The target is a SiaC family regulatory phosphoprotein domain-containing protein from Bacteroidota: MTENLIIEGSGKTPTIKLYSETGSVEISGKSIPENSIGFYQPVYSWIDNYAAKPSTKTEIKIQLEYFNTSSSKCLLDIFRKFETIKKAGKSDIEVLWHYEADDEDMMEAGDDYNSLVDLTFRLIKI

The starting binder is a nanobody: QVQLVESGGGLVQAGGSLRLSCAASGFIFRIKIMAWYRQAPGKQRELVAAIGKFGLTDYADFVKGRFTISRGNAKNTVYLQMNSLSVEDTAVYYCATRTGRVRSLSDAYWGQGTQVTVSS

This is the structural model for those sequences.
Amino acid sequence: MTENLIIEGSGKTPTIKLYSETGSVEISGKSIPENSIGFYQPVYSWIDNYAAKPSTKTEIKIQLEYFNTSSSKCLLDIFRKFETIKKAGKSDIEVLWHYEADDEDMMEAGDDYNSLVDLTFRLIKI
Amino acid sequence: QVQLVESGGGLVQAGGSLRLSCAASGFIFRIKIMAWYRQAPGKQRELVAAIGKFGLTDYADFVKGRFTISRGNAKNTVYLQMNSLSVEDTAVYYCATRTGRVRSLSDAYWGQGTQVTVSS
Repeated sequence: MTENLIIEGSGKTPTIKLYSETGSVEISGKSIPENSIGFYQPVYSWIDNYAAKPSTKTEIKIQLEYFNTSSSKCLLDIFRKFETIKKAGKSDIEVLWHYEADDEDMMEAGDDYNSLVDLTFRLIKI
Repeated sequence: QVQLVESGGGLVQAGGSLRLSCAASGFIFRIKIMAWYRQAPGKQRELVAAIGKFGLTDYADFVKGRFTISRGNAKNTVYLQMNSLSVEDTAVYYCATRTGRVRSLSDAYWGQGTQVTVSS
């Protein structure tokens, strides 16, 4: 069983909450870390371990106020890792992409990810 | 209907660079993704790079940072800057625009392709 990963957010880094037993994944807040690859590395490792015995249902909540270009690539890599789990038939995976009503850029970003990866996206206006 | 016109292909020595262009015209209201695919003789057509309306990009693993896709927002034009080319990059390169997912070959509008040949 993969241990849970919890990272408290800051003004530059998102809150990360990854729960293996329930398949609950949360990324929320702002993502403008100075070293995006380094910040997200524990998340990649968690997903790799989770992939060995994932929950039968995985729910990925994305609620980012904003993110920089390097974070956008890190998010794509995260979704790719979950895509691999889905393709192996190991989990029913859904991405809940939250955007504020007046944030057209965030809505379009979610739409772009939905087009780029083979995961089920729900775009949720808040 | 949608028409796609590619340009910029040709013969180049290994280590060289090419810049491909693709212009989309016609009825394009539902087009969200523009992408480049390639097909070498005897192989299946495969994704090279894609770019969405927001500007998110995706690259095939074999690109390894050598290619850059970009988009001219006002013109429905997409570019592929290809650097550090090797003989393995020799293929017909196709521009495509899609309403669905980029890794499915269905539901795409295709250009006629432009030949890229890399000599050693």

The site is mostly helical, with acidic target residues D111, D112 and D118 near hydrophobic Y113 and L116. The nanobody, numbered sequentially rather than by an antibody scheme, hydrogen-bonds to target D112 through the backbone of CDR2 residues 53 to 56. Binder K32 and D58 form salt bridges with target D111 and R80, respectively, while CDR3 lies along target N114 to L119.

All structures and binding outcomes here are computed, not measured. Each design edits the parent, meaning the best binder so far.

Problem: Do K53S, G55S, R101Q and V102F bring stronger binding than the parent's?

Solution: No, predicted binding weakens sharply. In the parent, binder K53 and G55 hydrogen-bond to target D112, R101 pairs with target D118, and V102 rests against target L116. The variant cannot be placed reliably, and no single edit can be blamed.

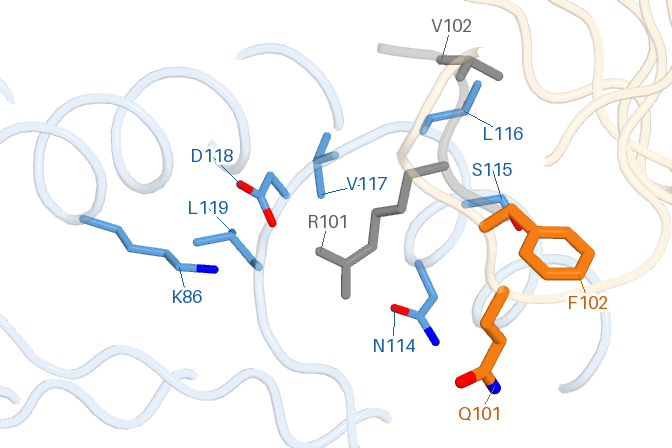
R101Q and V102F overlaid on the parent's pose near target S115, L116 and D118, with old side chains gray, new ones orange and target residues blue. Only one of the repeated predictions is pictured each time, with dashes for its possible hydrogen bonds; some don't hold up in repeat predictions, and the text doesn't count them.

Problem: Is a design with I33H, G52R and G100Q at least as good as the parent?

Solution: No, it is predicted to fall far short. Binder I33 sits against target S115, while G52 and G100 graze target D112 and S115. No dependable pose emerges, but long side chains may not fit where the glycines sit.

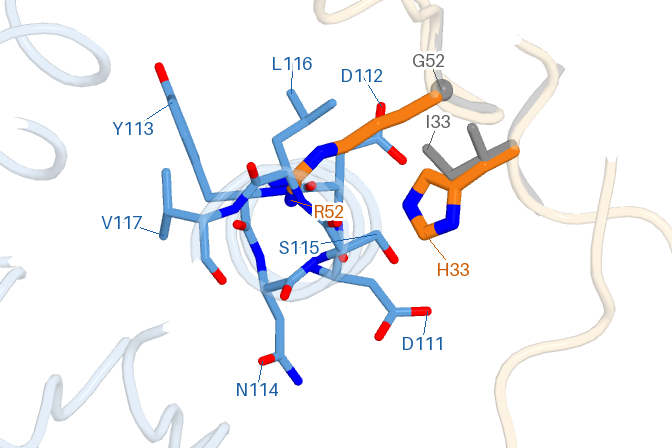
I33H and G52R overlaid on the parent's pose near target D112 and S115.

Problem: Do I33Y and F54M improve or worsen binding?

Solution: They greatly worsen predicted binding. The parent's F54 ring lies across target D105, E108, A109 and D112. Flexible methionine may cover that helix less well, or tyrosine at binder 33 may crowd target S115, though the new pose is too uncertain to tell.

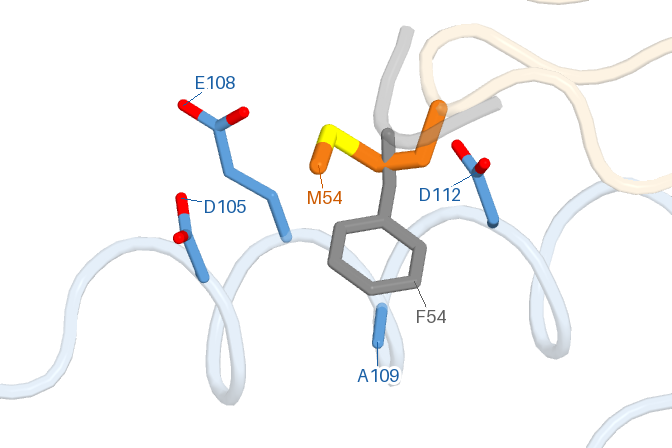
F54M beside target D105, E108, A109 and D112.

Problem: True or false: L56I would boost affinity.

Solution: True, predicted affinity goes up. Isoleucine keeps this CDR2 position's contacts with target D112, Y113 and L116 and also reaches F67, although binder F54 stops packing against target D112. Branching closer to the backbone seems to suit this hydrophobic patch. The edit carries forward.

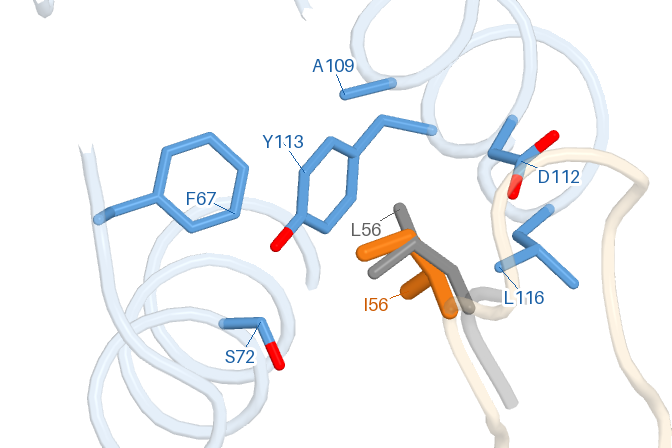
L56I among target F67, D112, Y113 and L116.

Problem: Suppose we introduce K53R and R103H. What happens to binding?

Solution: Predicted binding increases, and both edits are kept. Binder 53 retains its backbone hydrogen bond to target D112. In CDR3, H103 gives up the contacts that the parent's arginine makes with target V117 and D118, including a salt bridge. These contacts do not explain the gain.

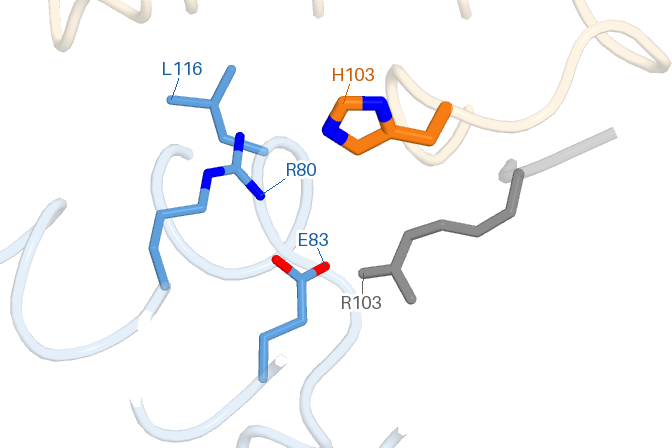
R103H near target R80, E83 and L116, with the old binder overlaid on the new pose.

Problem: What is the expected outcome of G52N, G55A, D58S and Y59F?

Solution: Binding is likely much impaired, and the pose is unresolved. Serine cannot keep binder D58's salt bridge to target R80, and replacing both glycines may distort CDR2 around target D112. Binder Y59 has only a glancing contact with target K73 to lose.

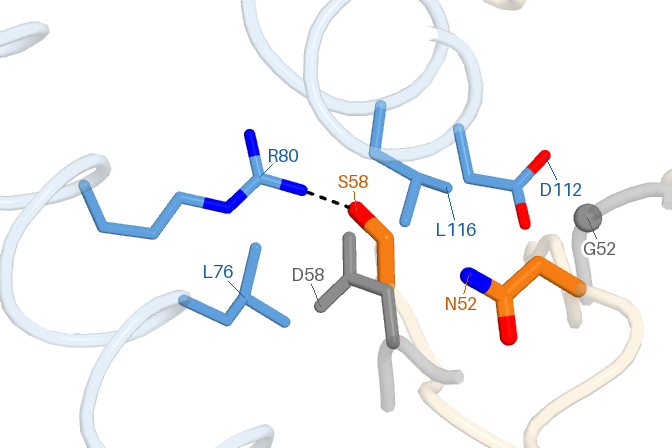
D58S and G52N near target L76, R80 and D112.

Problem: Do K32R, F54V and V102I make binding stronger?

Solution: No, modelled binding is far weaker. Binder R32 loses the salt bridge to target D111, the smaller V54 misses target D105, and I102 has no lasting contact. Binder R53 picks up target D111, but G55 and I56 lose their hydrogen bonds to target D112, suggesting that CDR2 has loosened.

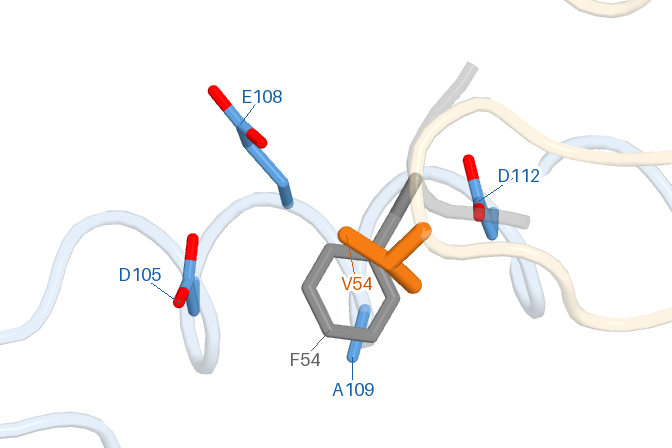
F54V beside target D105, E108, A109 and D112.

Problem: Matching the parent is the bar. Does I56T clear it?

Solution: No, its predicted binding falls far below. Threonine branches like isoleucine but is smaller and carries a hydroxyl. There is no trustworthy pose to inspect, yet this lone edit suggests that target F67, Y113 and L116 need a sizeable nonpolar partner.

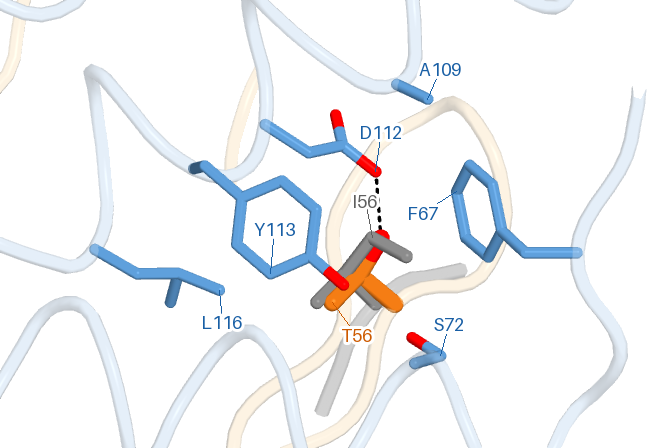
I56T among target F67, Y113 and L116.

Problem: Do A50Y and R101E help or hurt binding?

Solution: They hurt predicted binding badly, leaving the pose uncertain. Binder A50 just brushes target L116, where tyrosine may not fit. Binder R101 hydrogen-bonds to target N114 and L119, and glutamate there could be repelled by target D118. Either edit could be responsible.

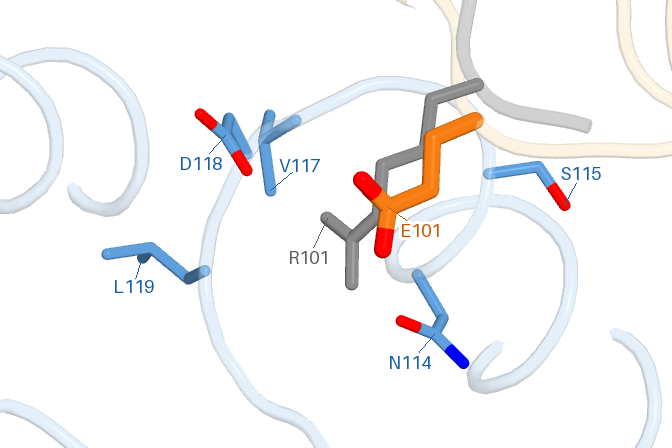
R101E overlaid on the parent's pose near target N114, D118 and L119.

Problem: True or false: R101L would raise affinity.

Solution: False; predicted affinity stays about level, and the parent stands. Leucine trades the hydrogen bonds to target N114 and L119 for packing against D118. This CDR3 position apparently does not need a positive charge.

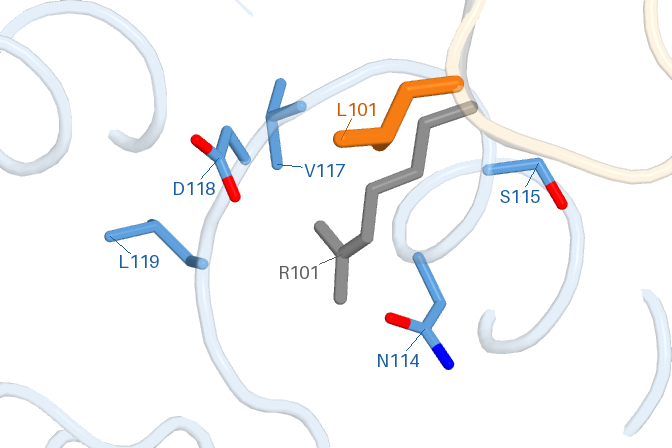
R101L beside target N114, D118 and L119.

Problem: If K32I, G55T, I56R and H103E go in together, what happens?

Solution: Computed binding decreases steeply, and the nanobody adopts a different pose. Binder R56 pairs with target E104, D105 and E108, I32 meets target T69, and neither T55 nor E103 holds a contact. A charge at binder 56 probably suits the hydrophobic patch poorly, though the other edits may contribute.

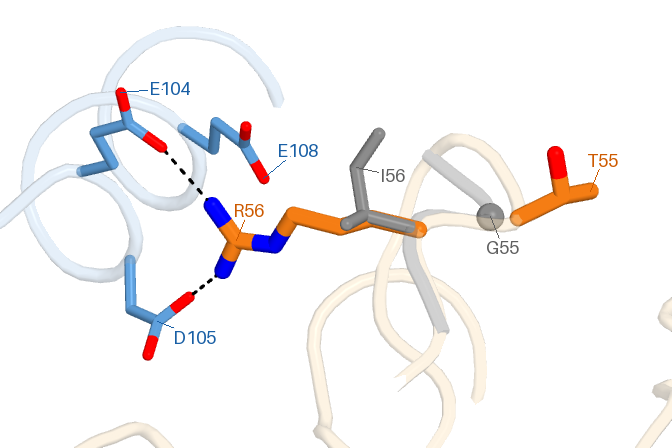
I56R and G55T with target E104, D105 and E108, the old binder overlaid on the new pose.

Problem: How should F29S, R98H and R101G compare with the parent?

Solution: Binding is likely improved, and all three carry forward. Binder 29 in CDR1 and 98 in CDR3 make no stable target contact before or after. G101 gives up arginine's hydrogen bonds and only skims target S115. The loop may settle more easily, but the contacts offer no explanation.

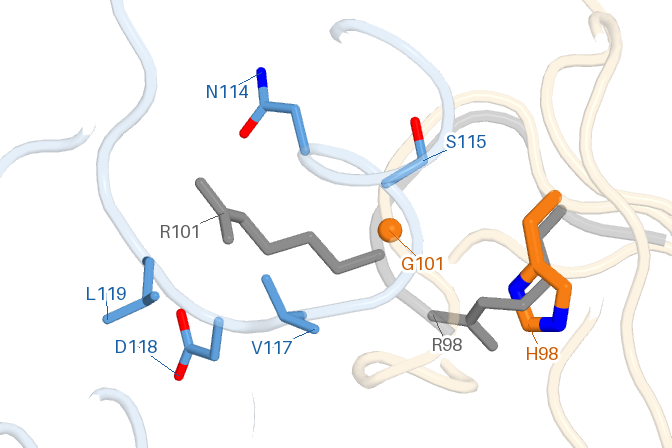
R101G and R98H with target N114, S115 and D118.

Problem: Do G52A, F54I and D58N strengthen binding?

Solution: No, predicted binding weakens greatly. Binder A52 presses against target D112 and L116, I54 loses target D105 and E108, and N58 holds target R80 by a hydrogen bond in place of a salt bridge. Binder R53 gains salt bridges, but G55 and I56 lose their backbone bonds to target D112, which may matter more.

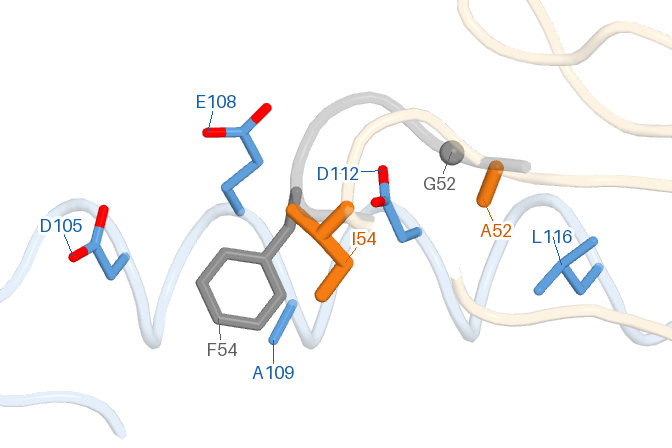
F54I and G52A near target A109, D112 and L116.

Problem: Does a design with T57W, D58E, V102F and H103V at least match the parent?

Solution: No, it falls far short in the prediction. Binder W57 reaches target T69 and K73, and E58 keeps the bridge to target R80. In CDR3, V103 makes only faint contact, while F102 shifts to target D118, losing L116 and the backbone bond with S115. That loss may outweigh the added packing.

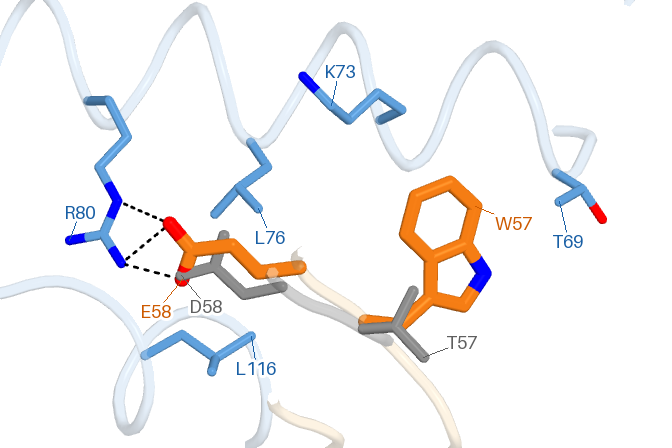
D58E and T57W near target T69, K73, L76 and R80.

Problem: Is binding better or worse with K32R and G52S?

Solution: Predicted binding is much worse, with no reliable pose. Arginine keeps the charge of binder K32 but may not reproduce its pairing with target D111. Even serine may be too large at binder 52, beside target D112. The two effects cannot be separated here.

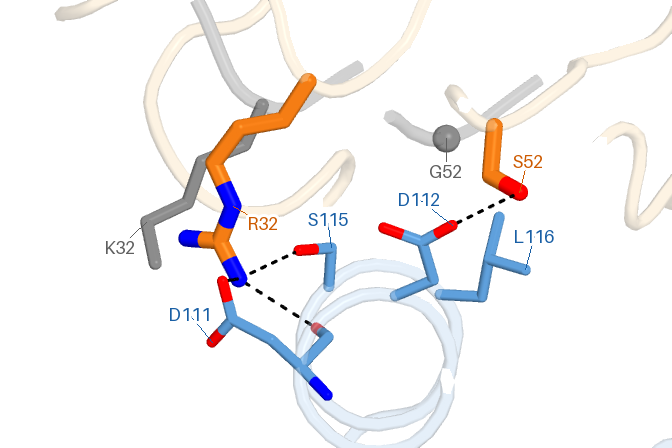
K32R and G52S near target D111 and D112.

Problem: True or false: R53K, H98N, V102I and H103R would boost affinity.

Solution: False; predicted affinity goes down. Binder 53 and 102 keep their contacts, and 98 still has no steady partner. Binder R103 gains a salt bridge with target D118 but sits near target R80, where repulsion may offset it. This design also undoes the helpful K53R and R103H pair.

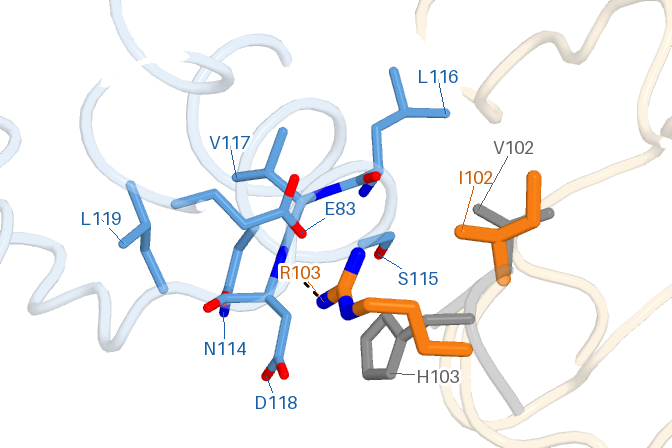
H103R and V102I near target S115, L116 and D118.

Problem: Say we make I28T, G101Y, V102I and L105E. What happens to binding?

Solution: Modelled binding increases, and the edits are kept. Binder Y101 lies against target L116, V117 and D118, while I102 retains the backbone bond with target S115 but no longer packs against L116. Binder 28 and 105 remain without lasting contacts. The tyrosine's broad surface is a plausible cause, though no design isolates it.

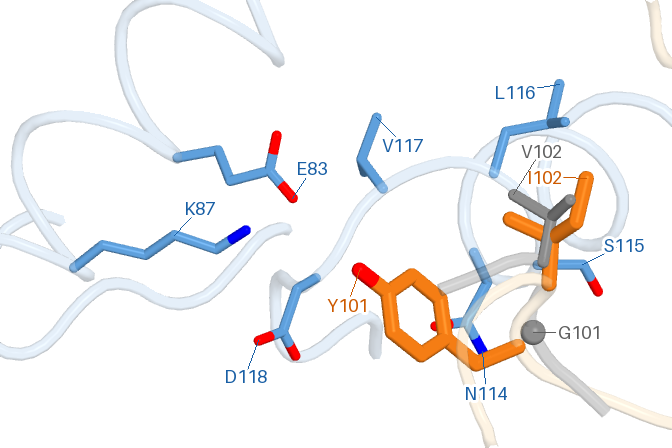
G101Y and V102I beside target S115, L116, V117 and D118.

That last design is the best overall, predicted to bind far better than the start: QVQLVESGGGLVQAGGSLRLSCAASGFTSRIKIMAWYRQAPGKQRELVAAIGRFGITDYADFVKGRFTISRGNAKNTVYLQMNSLSVEDTAVYYCATHTGYIHSESDAYWGQGTQVTVSS

It carries I28T, F29S, K53R, L56I, R98H, R101Y, V102I, R103H and L105E, and its interface is modelled with confidence.

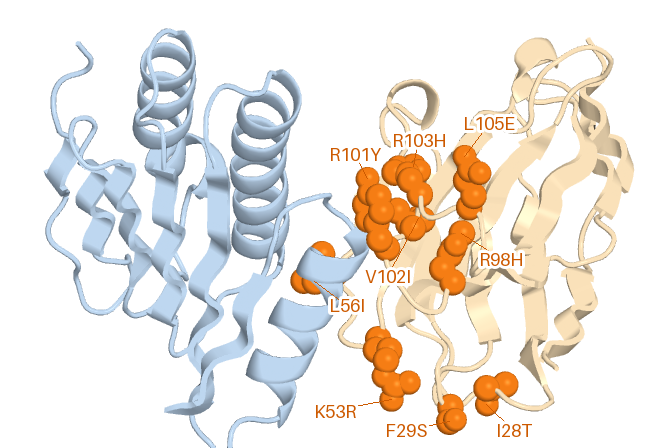
The final complex, with the target pale blue, the binder pale orange and side chains that differ from the start as orange spheres.

For this target, the predictions favor a CDR2 whose backbone, from 53 to 56, hydrogen-bonds to target D112. They favor phenylalanine at binder 54 to cover the helix and isoleucine at 56 against target F67, Y113 and L116. Position 56 has the cleanest evidence, since isoleucine beats leucine and far outdoes threonine. Around this core, the best designs keep binder K32 and D58 paired with target D111 and R80, and binder I33 against target S115 and L116.

In CDR3, the predictions favor valine or isoleucine at 102, with its backbone bonded to target S115. Binder 101 is more tolerant, accepting arginine, leucine, glycine or, in the best design, tyrosine. Binder R53 with H103 is preferred to K53 with R103.

The clearest thing to avoid is a polar side chain at binder 56. Every design that replaces binder G52, G55, K32, I33, F54 or D58 is also predicted to do far worse, although those edits always come with others, so their individual costs remain unknown.